Substitutions in a minibinder against a Hyphomicrobiales transcriptional regulatory protein

The target was a transcriptional regulatory protein from Hyphomicrobiales, possibly a single domain of it. All structures and changes in binding described here were predicted by computation, not measured.

Target sequence: MTEVLFVEVLRSWIASLSPGQGGWLGAISDPHIGPALKLIHENPELPWTLSDLGQRVGLGRSVFSARFTKLVGQSMHRYVIERRMAEAAFLLETSDEPIARIASKVGYETAAAFSKLFHRHHGVSPGRYRISRRSDSGERQGDFQGAAVAD

Starting design: QEELPKLLIAVAIAQIKESSDSRIRKFAAYVLKDVLDYAEKNGLFPDEDKDEIKKLIKKIKKPSPPQAIYIAFQLLSR

Predicted structure:
């Protein structure tokens, strides 16, 4: 109940912000960075470059990079990695898709490259992440015997 | 105008106290910190106890703005 109210009040407040107001929330309402964030959010798997996103939102590469970092608080490339890792975690929790297919879906060419980044970001391998999240729902830990899901 | 930031402060505090989802609590703390900075710059004083607010924010690890933006897009796209 309170979450719905919180989201609606937040939506109204973001809509009321003038350009340059609201700190990091101003990134969402910024006429250039807001659309860039939307593109990344909807298409995290695409091989975004500063030049491509800058062009799409009407800024040169250097201006886009500086404004993105100022408003968002980190580089565009790091933001994309964090978005990809969050999507991967969601897919690990909600599907039985092989690790290699999840890696491809979030924009990595190899399962090895994906797994290394995922481990760095989440502290565990994708395979162990999936097992730990599923054992929260039941007795699977007691029945599980294999080490075959380490990827 | 002045009511919207005060309302946001109140509902953000409620999320920090009541949400069972740690990502939502962390996000609400992000929002709270930002709207409090706005309120201070504009001479708006929240009704809530300042010491209680500090305690709530301190219990939650300092948030990353990029994580907050990601969560905002997820919540607002519903």
């Amino acid at each position: 109940m309170t979450e719905v109210l919180f989201v609606e009040v937040l939506r109204s407040w973001i809509a009321s912000l003038s350009p340059g107001q609201g700190g990091w929330l101003g990134a969402i309402s910024d006429p250039h960075i807001g659309p860039a964030l939307k593109l990344i959010h909807e298409n995290p798997e695409l091989p975004w470059t500063l030049s491509d996103l800058g062009q799409r939102v009407g800024l040169g590469r250097s201006v886009f990079s500086a404004r993105f970092t100022k408003l968002v608080g980190q580089s565009m490339h790091r933001y994309v990695i964090e978005r990809r890792m969050a999507e991967a975690a969601f897919l690990l929790e909600t599907s039985d898709e092989p690790i290699a297919r999840i890696a491809s879906k979030v924009g990595y060419e190899t399962a090895a490259a994906f797994s290394k980044l995922f481990h760095r970001h989440h502290g565990v391998s994708p395979g162990r992440y999936r097992i730990s999240r599923r054992s929260d729902s039941g007795e699977r830990q007691g029945d599980f015997q294999g080490a075959a899901v380490a990827d | 105008q002045e009511e919207l930031p005060k309302l946001l402060i109140a509902v953000a505090i409620a999320q920090i106290k009541e949400s069972s989802d740690s990502r939502i609590r962390k996000f609400a703390a992000y929002v709270l910190k930002d709207v409090l900075d706005y309120a201070e710059k504009n001479g708006l004083f929240p009704d809530e106890d300042k010491d209680e607010i500090k305690k709530l924010i301190k219990k939650i690890k300092k948030p990353s703005p990029p994580q907050a933006i990601y969560i905002a897009f997820q919540l607002l796209s519903r």

The 78-residue binder met a largely helical surface. Its helix 1 lay along the target's T2 to W13, with L8 against target F6, V9, L10 and W13. From helix 2, F27 and V31 covered target F6, L10 and W24. Helix 4 set I69 and F73 against a neighbouring patch that included target L37, H41 and Y79. Every substitution below was made in the binder.

Trial 1 was A14E, in helix 1, where the alanine had no lasting contact with the target. Against the running best, still the starting design, A14E was predicted to be equivalent. The longer glutamate reached target T2, apparently to little effect, and was not kept.

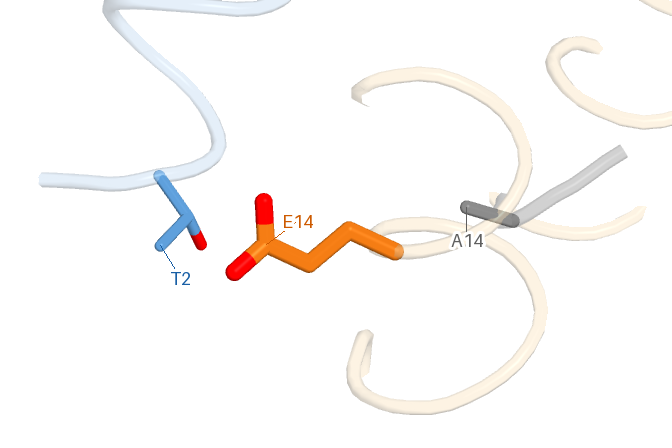
A14E beside target T2, with the old side chain in gray, the new one in orange and target residues in blue. Throughout, dashed lines are the polar contacts of just the one model drawn; some don't hold up in repeat predictions, and the text doesn't count them.

Trial 2 was L7F+L8I, in helix 1. L7 had touched target V9, and L8 had nestled among target F6, V9, L10 and W13. Introducing the pair decreased the binder's predicted affinity. F7 still met target V9, and binder D34 picked up target G22, but I8 lost target F6 and L10. Isoleucine branches closer to the backbone than leucine and may have filled this hydrophobic site less well.

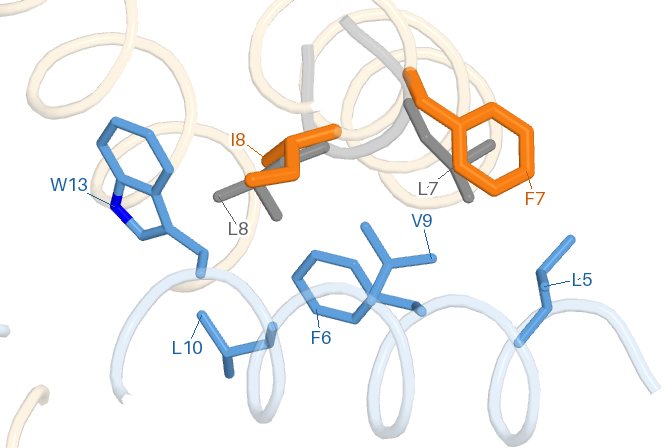
L8I and L7F with target L5, F6, V9, L10 and W13.

Trial 3 was E18L+Y30F. E18 in helix 1 had hydrogen-bonded to target T2, and Y30 in helix 2 had rested on target W24. In summary, the pair was predicted to be a neutral change. L18 made no regular contact and binder A68 lost target W24, while F30 stayed against that tryptophan. Neither the glutamate's hydrogen bond nor the tyrosine's hydroxyl appeared essential.

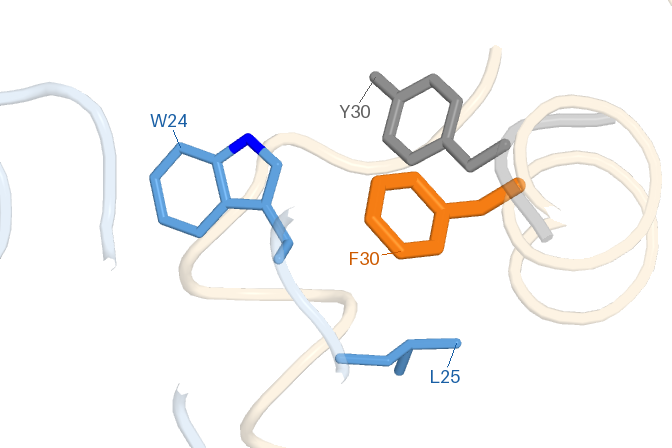
Y30F with target W24 and L25.

Trial 4 was L4V+D34Q. L4 in helix 1 had lain against target S12 and W13, while D34 in helix 2 had only grazed target W13 and G22 to L25. With both substitutions, the modelled complex seemed just as tightly bound. V4 kept the leucine's partners, Q34 reached target L25 and binder Y38 met target L17, but binder V31 lost target W24. These shifts may have offset one another.

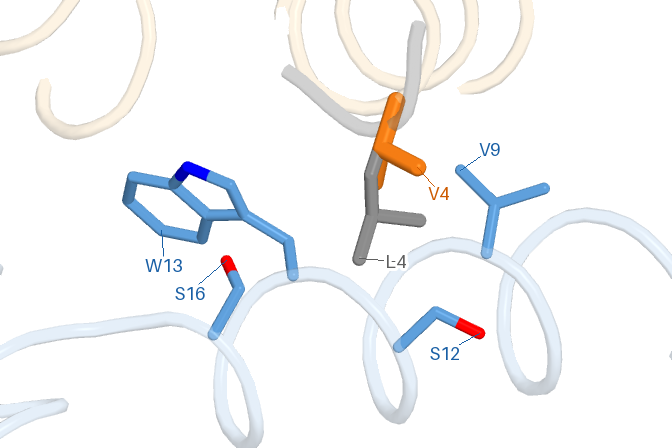
L4V with target V9, S12, W13 and S16.

Trial 5 was L7F+Y38S. L7 had touched target V9, and Y38 in helix 2 had leaned on target W13. Predicted binding was equivalent to that of the running best. F7 kept target V9, while the small serine scarcely reached W13, suggesting that the tyrosine ring contributed little. Since L7F was tolerated here, L8I became the likelier cause of the loss in trial 2.

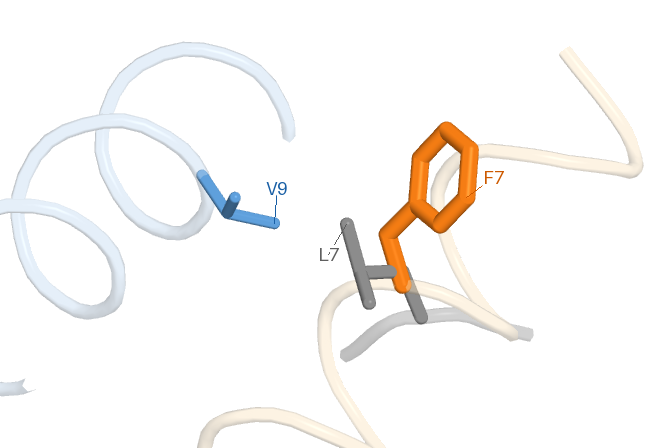
L7F beside target V9.

Trial 6 was P5I+V35I. P5 in helix 1 had just brushed target W13, and V35 in helix 2 had sat against it. Introducing the two isoleucines left predicted affinity essentially unchanged. Both contacted target W13, so extra hydrocarbon around this ring seemed to offer little.

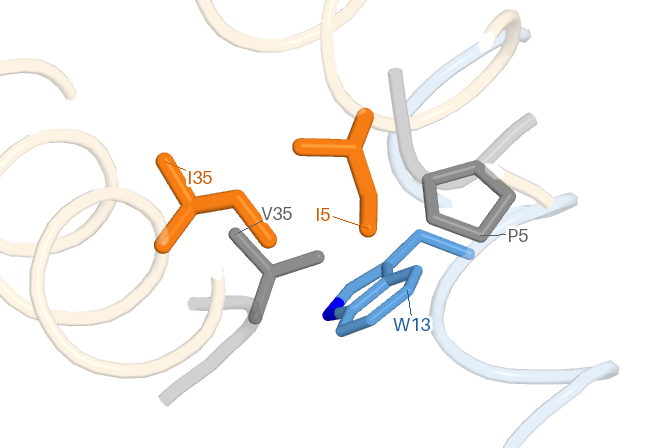
V35I and P5I around target W13.

Trial 7 was Y30F+Y70T. Y30 had rested on target W24, and Y70 in helix 4 on target R83. In sum, the prediction was neutral. F30 kept its contact, T70 hydrogen-bonded to target H41, and binder P66 traded target Q74 for R83. Binder V31 lost target W24, which may have cancelled any benefit from the new bond.

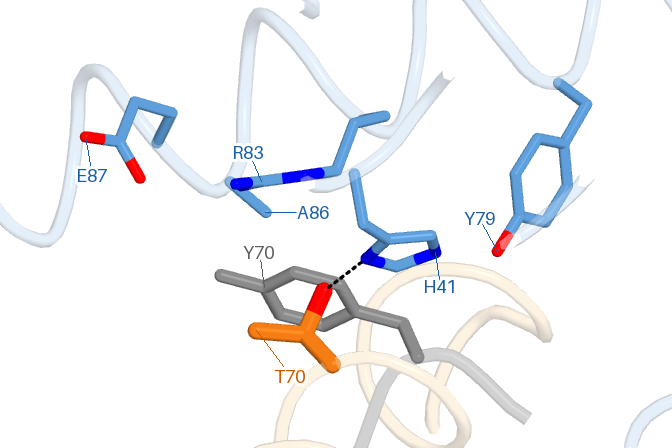
Y70T with target H41, Y79, R83, A86 and E87.

Trial 8 was A12I+A28I+V31S+D34Y, across helices 1 and 2. A12 had skimmed target F6, A28 had sat against it, V31 had covered target F6, L10 and W24, and D34 had lightly touched the stretch around W24. With these substitutions, the modelled complex seemed far more loosely bound. No reliable binding arrangement emerged, so new contacts could not be read. Enlarging two alanines may have crowded target F6, and serine may have left a polar gap in the hydrophobic patch, but no single substitution could be blamed.

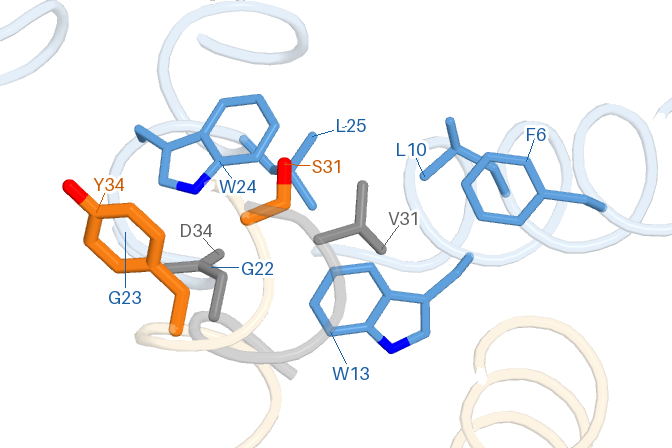
D34Y and V31S, laid onto the earlier design's pose, with target F6, L10, W13, G22, G23, W24 and L25.

Trial 9 was A14E+P66V+I69T+S77A. A14 had made no lasting contact. In helix 4, P66 had touched target Q74 and Y79, I69 had met target W24, L37, V72 and Y79, and S77 had grazed target H41. Compared with the running best, predicted binding was stronger, and all four substitutions were carried forward.

T69 hydrogen-bonded to target W24 and Y79 while lying against L37 and H41. V66 met target Y79, E82 and R83, E14 reached target T2, and A77 stayed clear. Binder D34 gained target L25 and binder A72 gained W24, while binder V31 lost W24 and Y70 lost R83. Threonine plausibly suited this site by offering a hydroxyl to the polar groups of the aromatic residues and a methyl for packing. A14E alone had been neutral, which pointed toward helix 4 without singling out one substitution.

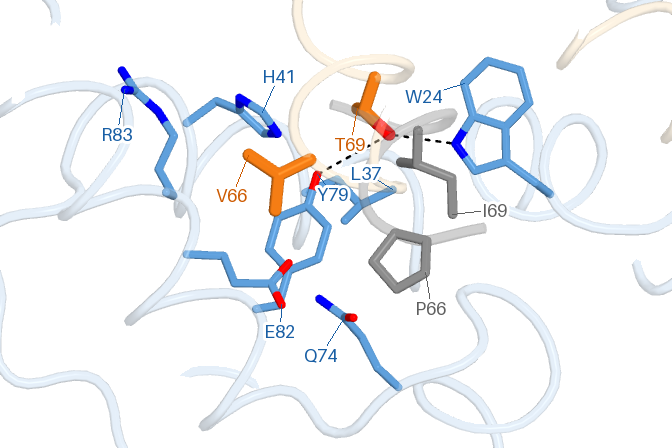
I69T and P66V with target W24, L37, H41, Q74, Y79, E82 and R83.

Trial 10 was Q15N+F73Y. Q15 in helix 1 had hydrogen-bonded to target T2, including its backbone, and touched target E3 and F6. F73 in helix 4 had lain against target L37, K38 and H41. Introducing the pair lowered predicted affinity. N15 retained only target F6, probably being too short to reach T2. Y73 hydrogen-bonded to the backbone of target G34 and K38 but lost L37. Either loss could have outweighed the new bonds.

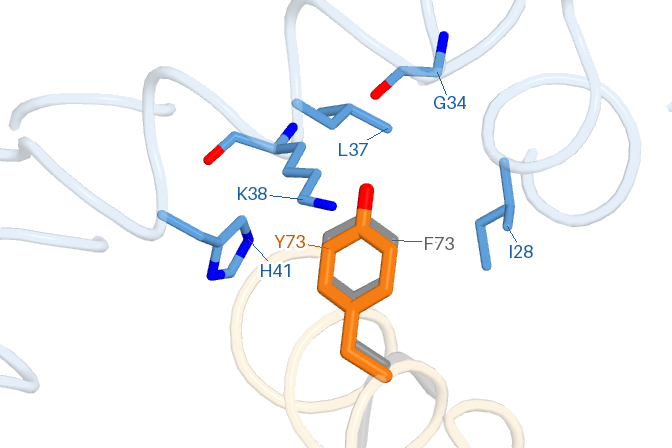
F73Y with target I28, G34, L37, K38 and H41.

Trial 11 was P5F+V66W. P5 now rested on target W13, and V66 on target Y79, E82 and R83. Overall, the pair was a predicted setback. F5 kept target W13, and binder Q1 and Y38 gained contacts nearby. W66, however, met target H41 and R83, leaving Y79 and E82, and binder T69 lost its hydrogen bond to target Y79. The bulky tryptophan may have unsettled helix 4, though its effect was not separated from that of P5F.

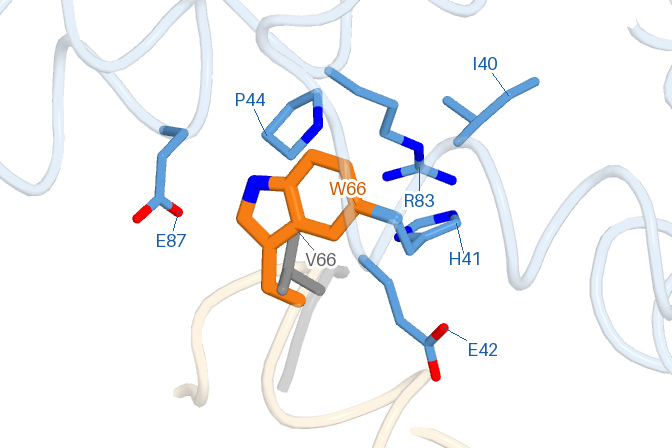
V66W, with the old binder laid onto the new pose, beside target I40, H41, E42, P44, R83 and E87.

Trial 12 was V11T+Y70S. V11 in helix 1 had touched target L5, F6 and V9, while Y70 now only skimmed target H41. With this pair, the modelled complex seemed more tightly bound, and both were kept. T11 held target L5 and F6 but not V9, binder A12 settled against target F6, and S70 hydrogen-bonded to target H41. Replacing a little-used ring with a small polar group may have helped. However, T70 had made a similar bond in trial 7 with no net gain, so the bond alone was not a sufficient explanation.

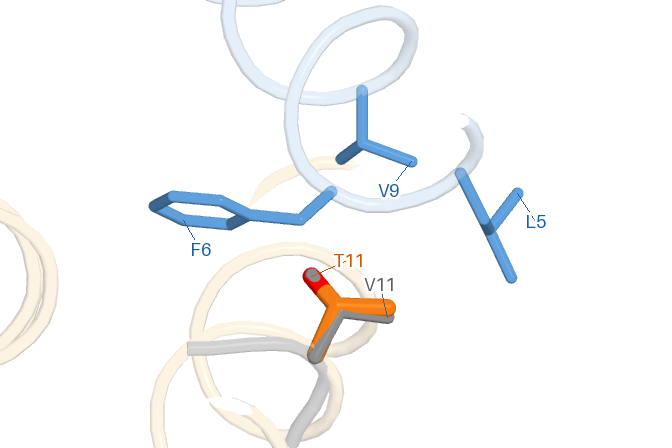
V11T with target L5, F6 and V9.

Trial 13 was P65M, in helix 4, where the proline had made only glancing contact with target W24, V72, Q74 and Y79. Relative to the running best, P65M was predicted to bind more strongly, and it was carried forward. M65 packed against target W24 and V72. Binder Y38 also gained target L17, while binder D34 lost target G23 and V35 lost W13. The gain belonged to this one substitution, probably because the long, flexible methionine reached hydrophobic surface that proline could not.

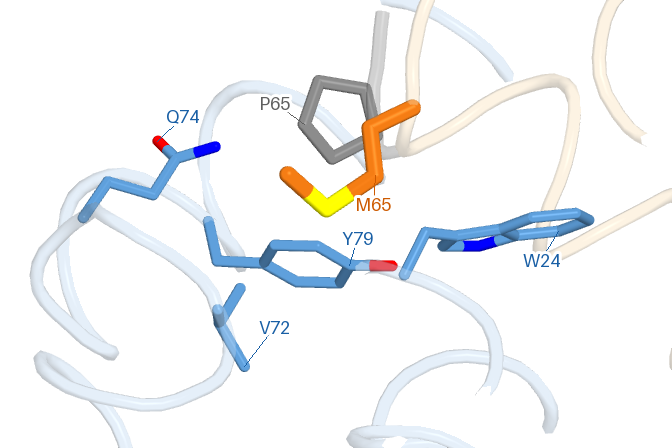
P65M with target W24, V72, Q74 and Y79.

Trial 14 was L4I, at the helix 1 leucine lying against target S12 and W13. Introducing it left predicted affinity about the same. I4 kept both partners, as valine had earlier, suggesting that this site was not particular about aliphatic shape.

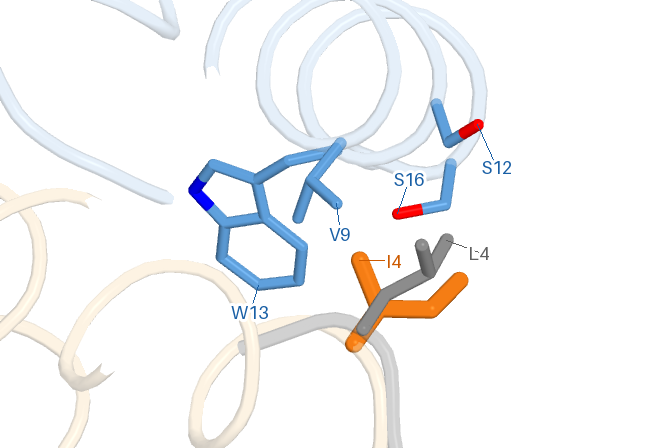
L4I with target V9, S12, W13 and S16.

Trial 15 was D21S, at a loop residue with no regular target contact. In summary, D21S was predicted to be neutral. The serine also stayed away from the target, as expected outside the interface. Binder Y38 lost target L17 at no evident cost.

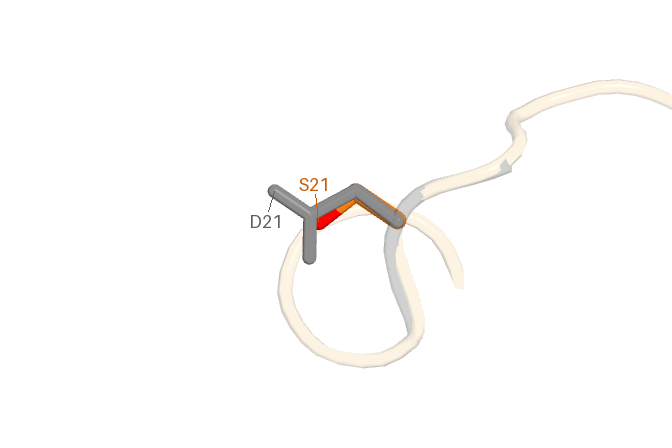
D21S, with no target residue close enough to be drawn.

Trial 16 was P5V+T69A. P5 had rested on target W13, while T69 in the running best hydrogen-bonded to target W24 and touched I28 and H41. With these substitutions, the modelled complex seemed far more loosely bound. V5 kept target W13 and binder V35 regained it, but A69 hardly reached the threonine's partners. Binder V31, D34 and Y38 also lost target W24, L25 and L17, respectively. Position 5 had tolerated isoleucine, so T69A was the likelier cause, since alanine offers neither a hydroxyl nor much bulk.

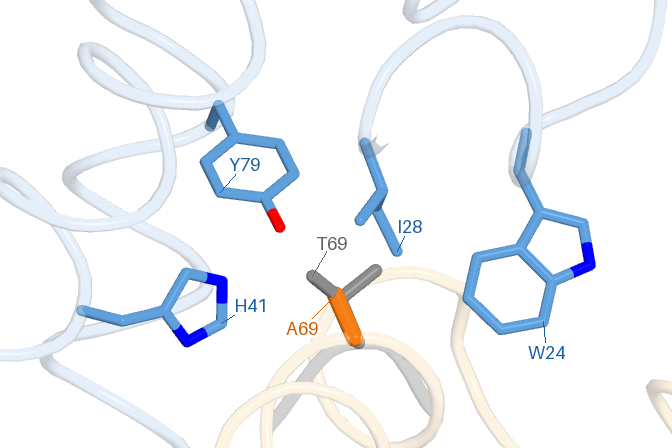
T69A with target W24, I28, H41 and Y79.

Trial 17 was I13V+E14A+M65P+S70D. In helix 1, I13 had no lasting contact and E14 touched target T2. M65 had lain against target W24 and V72, while S70 by now only brushed target H41 and R83. Against the running best, predicted binding was weaker. V13 and A14 stayed clear of the target, and P65 gave up the methionine's packing. D70 gained a hydrogen bond to target H41 and a salt bridge with R83, and binder D34 regained target G23. These gains apparently could not make up for reversing P65M, although the other substitutions may have added to the loss.

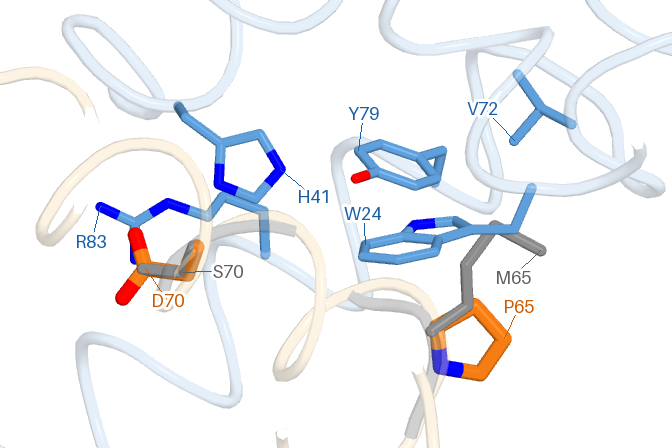
S70D and M65P with target W24, H41, V72, Y79 and R83.

Trial 18 was L8R+F27D. L8 in helix 1 had sat among target F6, V9, L10 and W13, and F27 in helix 2 had covered target F6, L10 and W24. Introducing the pair sharply decreased predicted affinity. The variant could not be placed on the target with confidence. Both substitutions put charges against a hydrophobic patch, where shedding water would probably be costly.

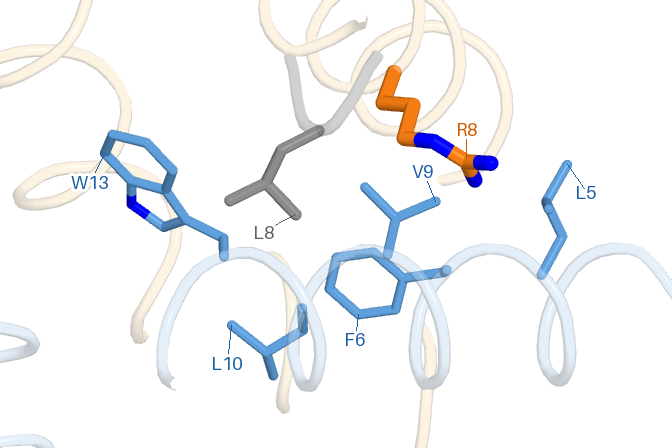
L8R, laid onto the earlier design's pose, with target L5, F6, V9, L10 and W13.

The best design overall came from trial 13 and carried V11T+A14E+P65M+V66's introduction as P66V+I69T+Y70S+S77A. It was predicted to bind far better than the starting design, with a confidently modelled interface.

Final design: QEELPKLLIATAIEQIKESSDSRIRKFAAYVLKDVLDYAEKNGLFPDEDKDEIKKLIKKIKKPSMVQATSIAFQLLAR

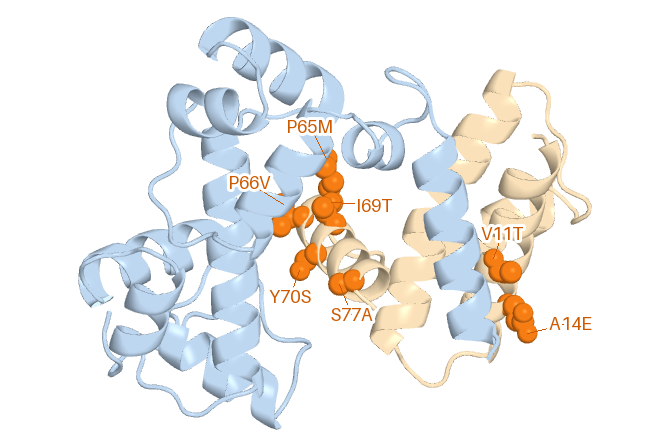
The whole final complex, with the target in pale blue, the binder in pale orange and side chains that differ from the start as orange spheres.

For this target, the predictions favored hydrophobic cover over its F6, L10, W13 and W24, supplied by binder L8, F27 and V31, with small alanines at binder 12 and 28. In helix 4, they favored methionine at 65, reaching target W24 and V72, which was the only gain traced to a single substitution. The best design also paired threonine at 69, hydrogen-bonded to target W24, with compact valine at 66 and serine at 70. Binder Q15 had the length to bond with target T2, and F73 packed against target L37, K38 and H41. Binder positions 4, 7, 21 and 30 tolerated the substitutions tried.

The predictions disfavored variants with charged or polar residues at binder 8, 27 and 31, isoleucine at 8, added bulk at 12, 28 or 66, shorter side chains at 15, 65 or 69, or tyrosine at 73, though most of these were tested only in combination. New hydrogen bonds and salt bridges did not improve predicted binding in variants that also gave up hydrophobic packing to a marked degree, as in trials 10 and 17.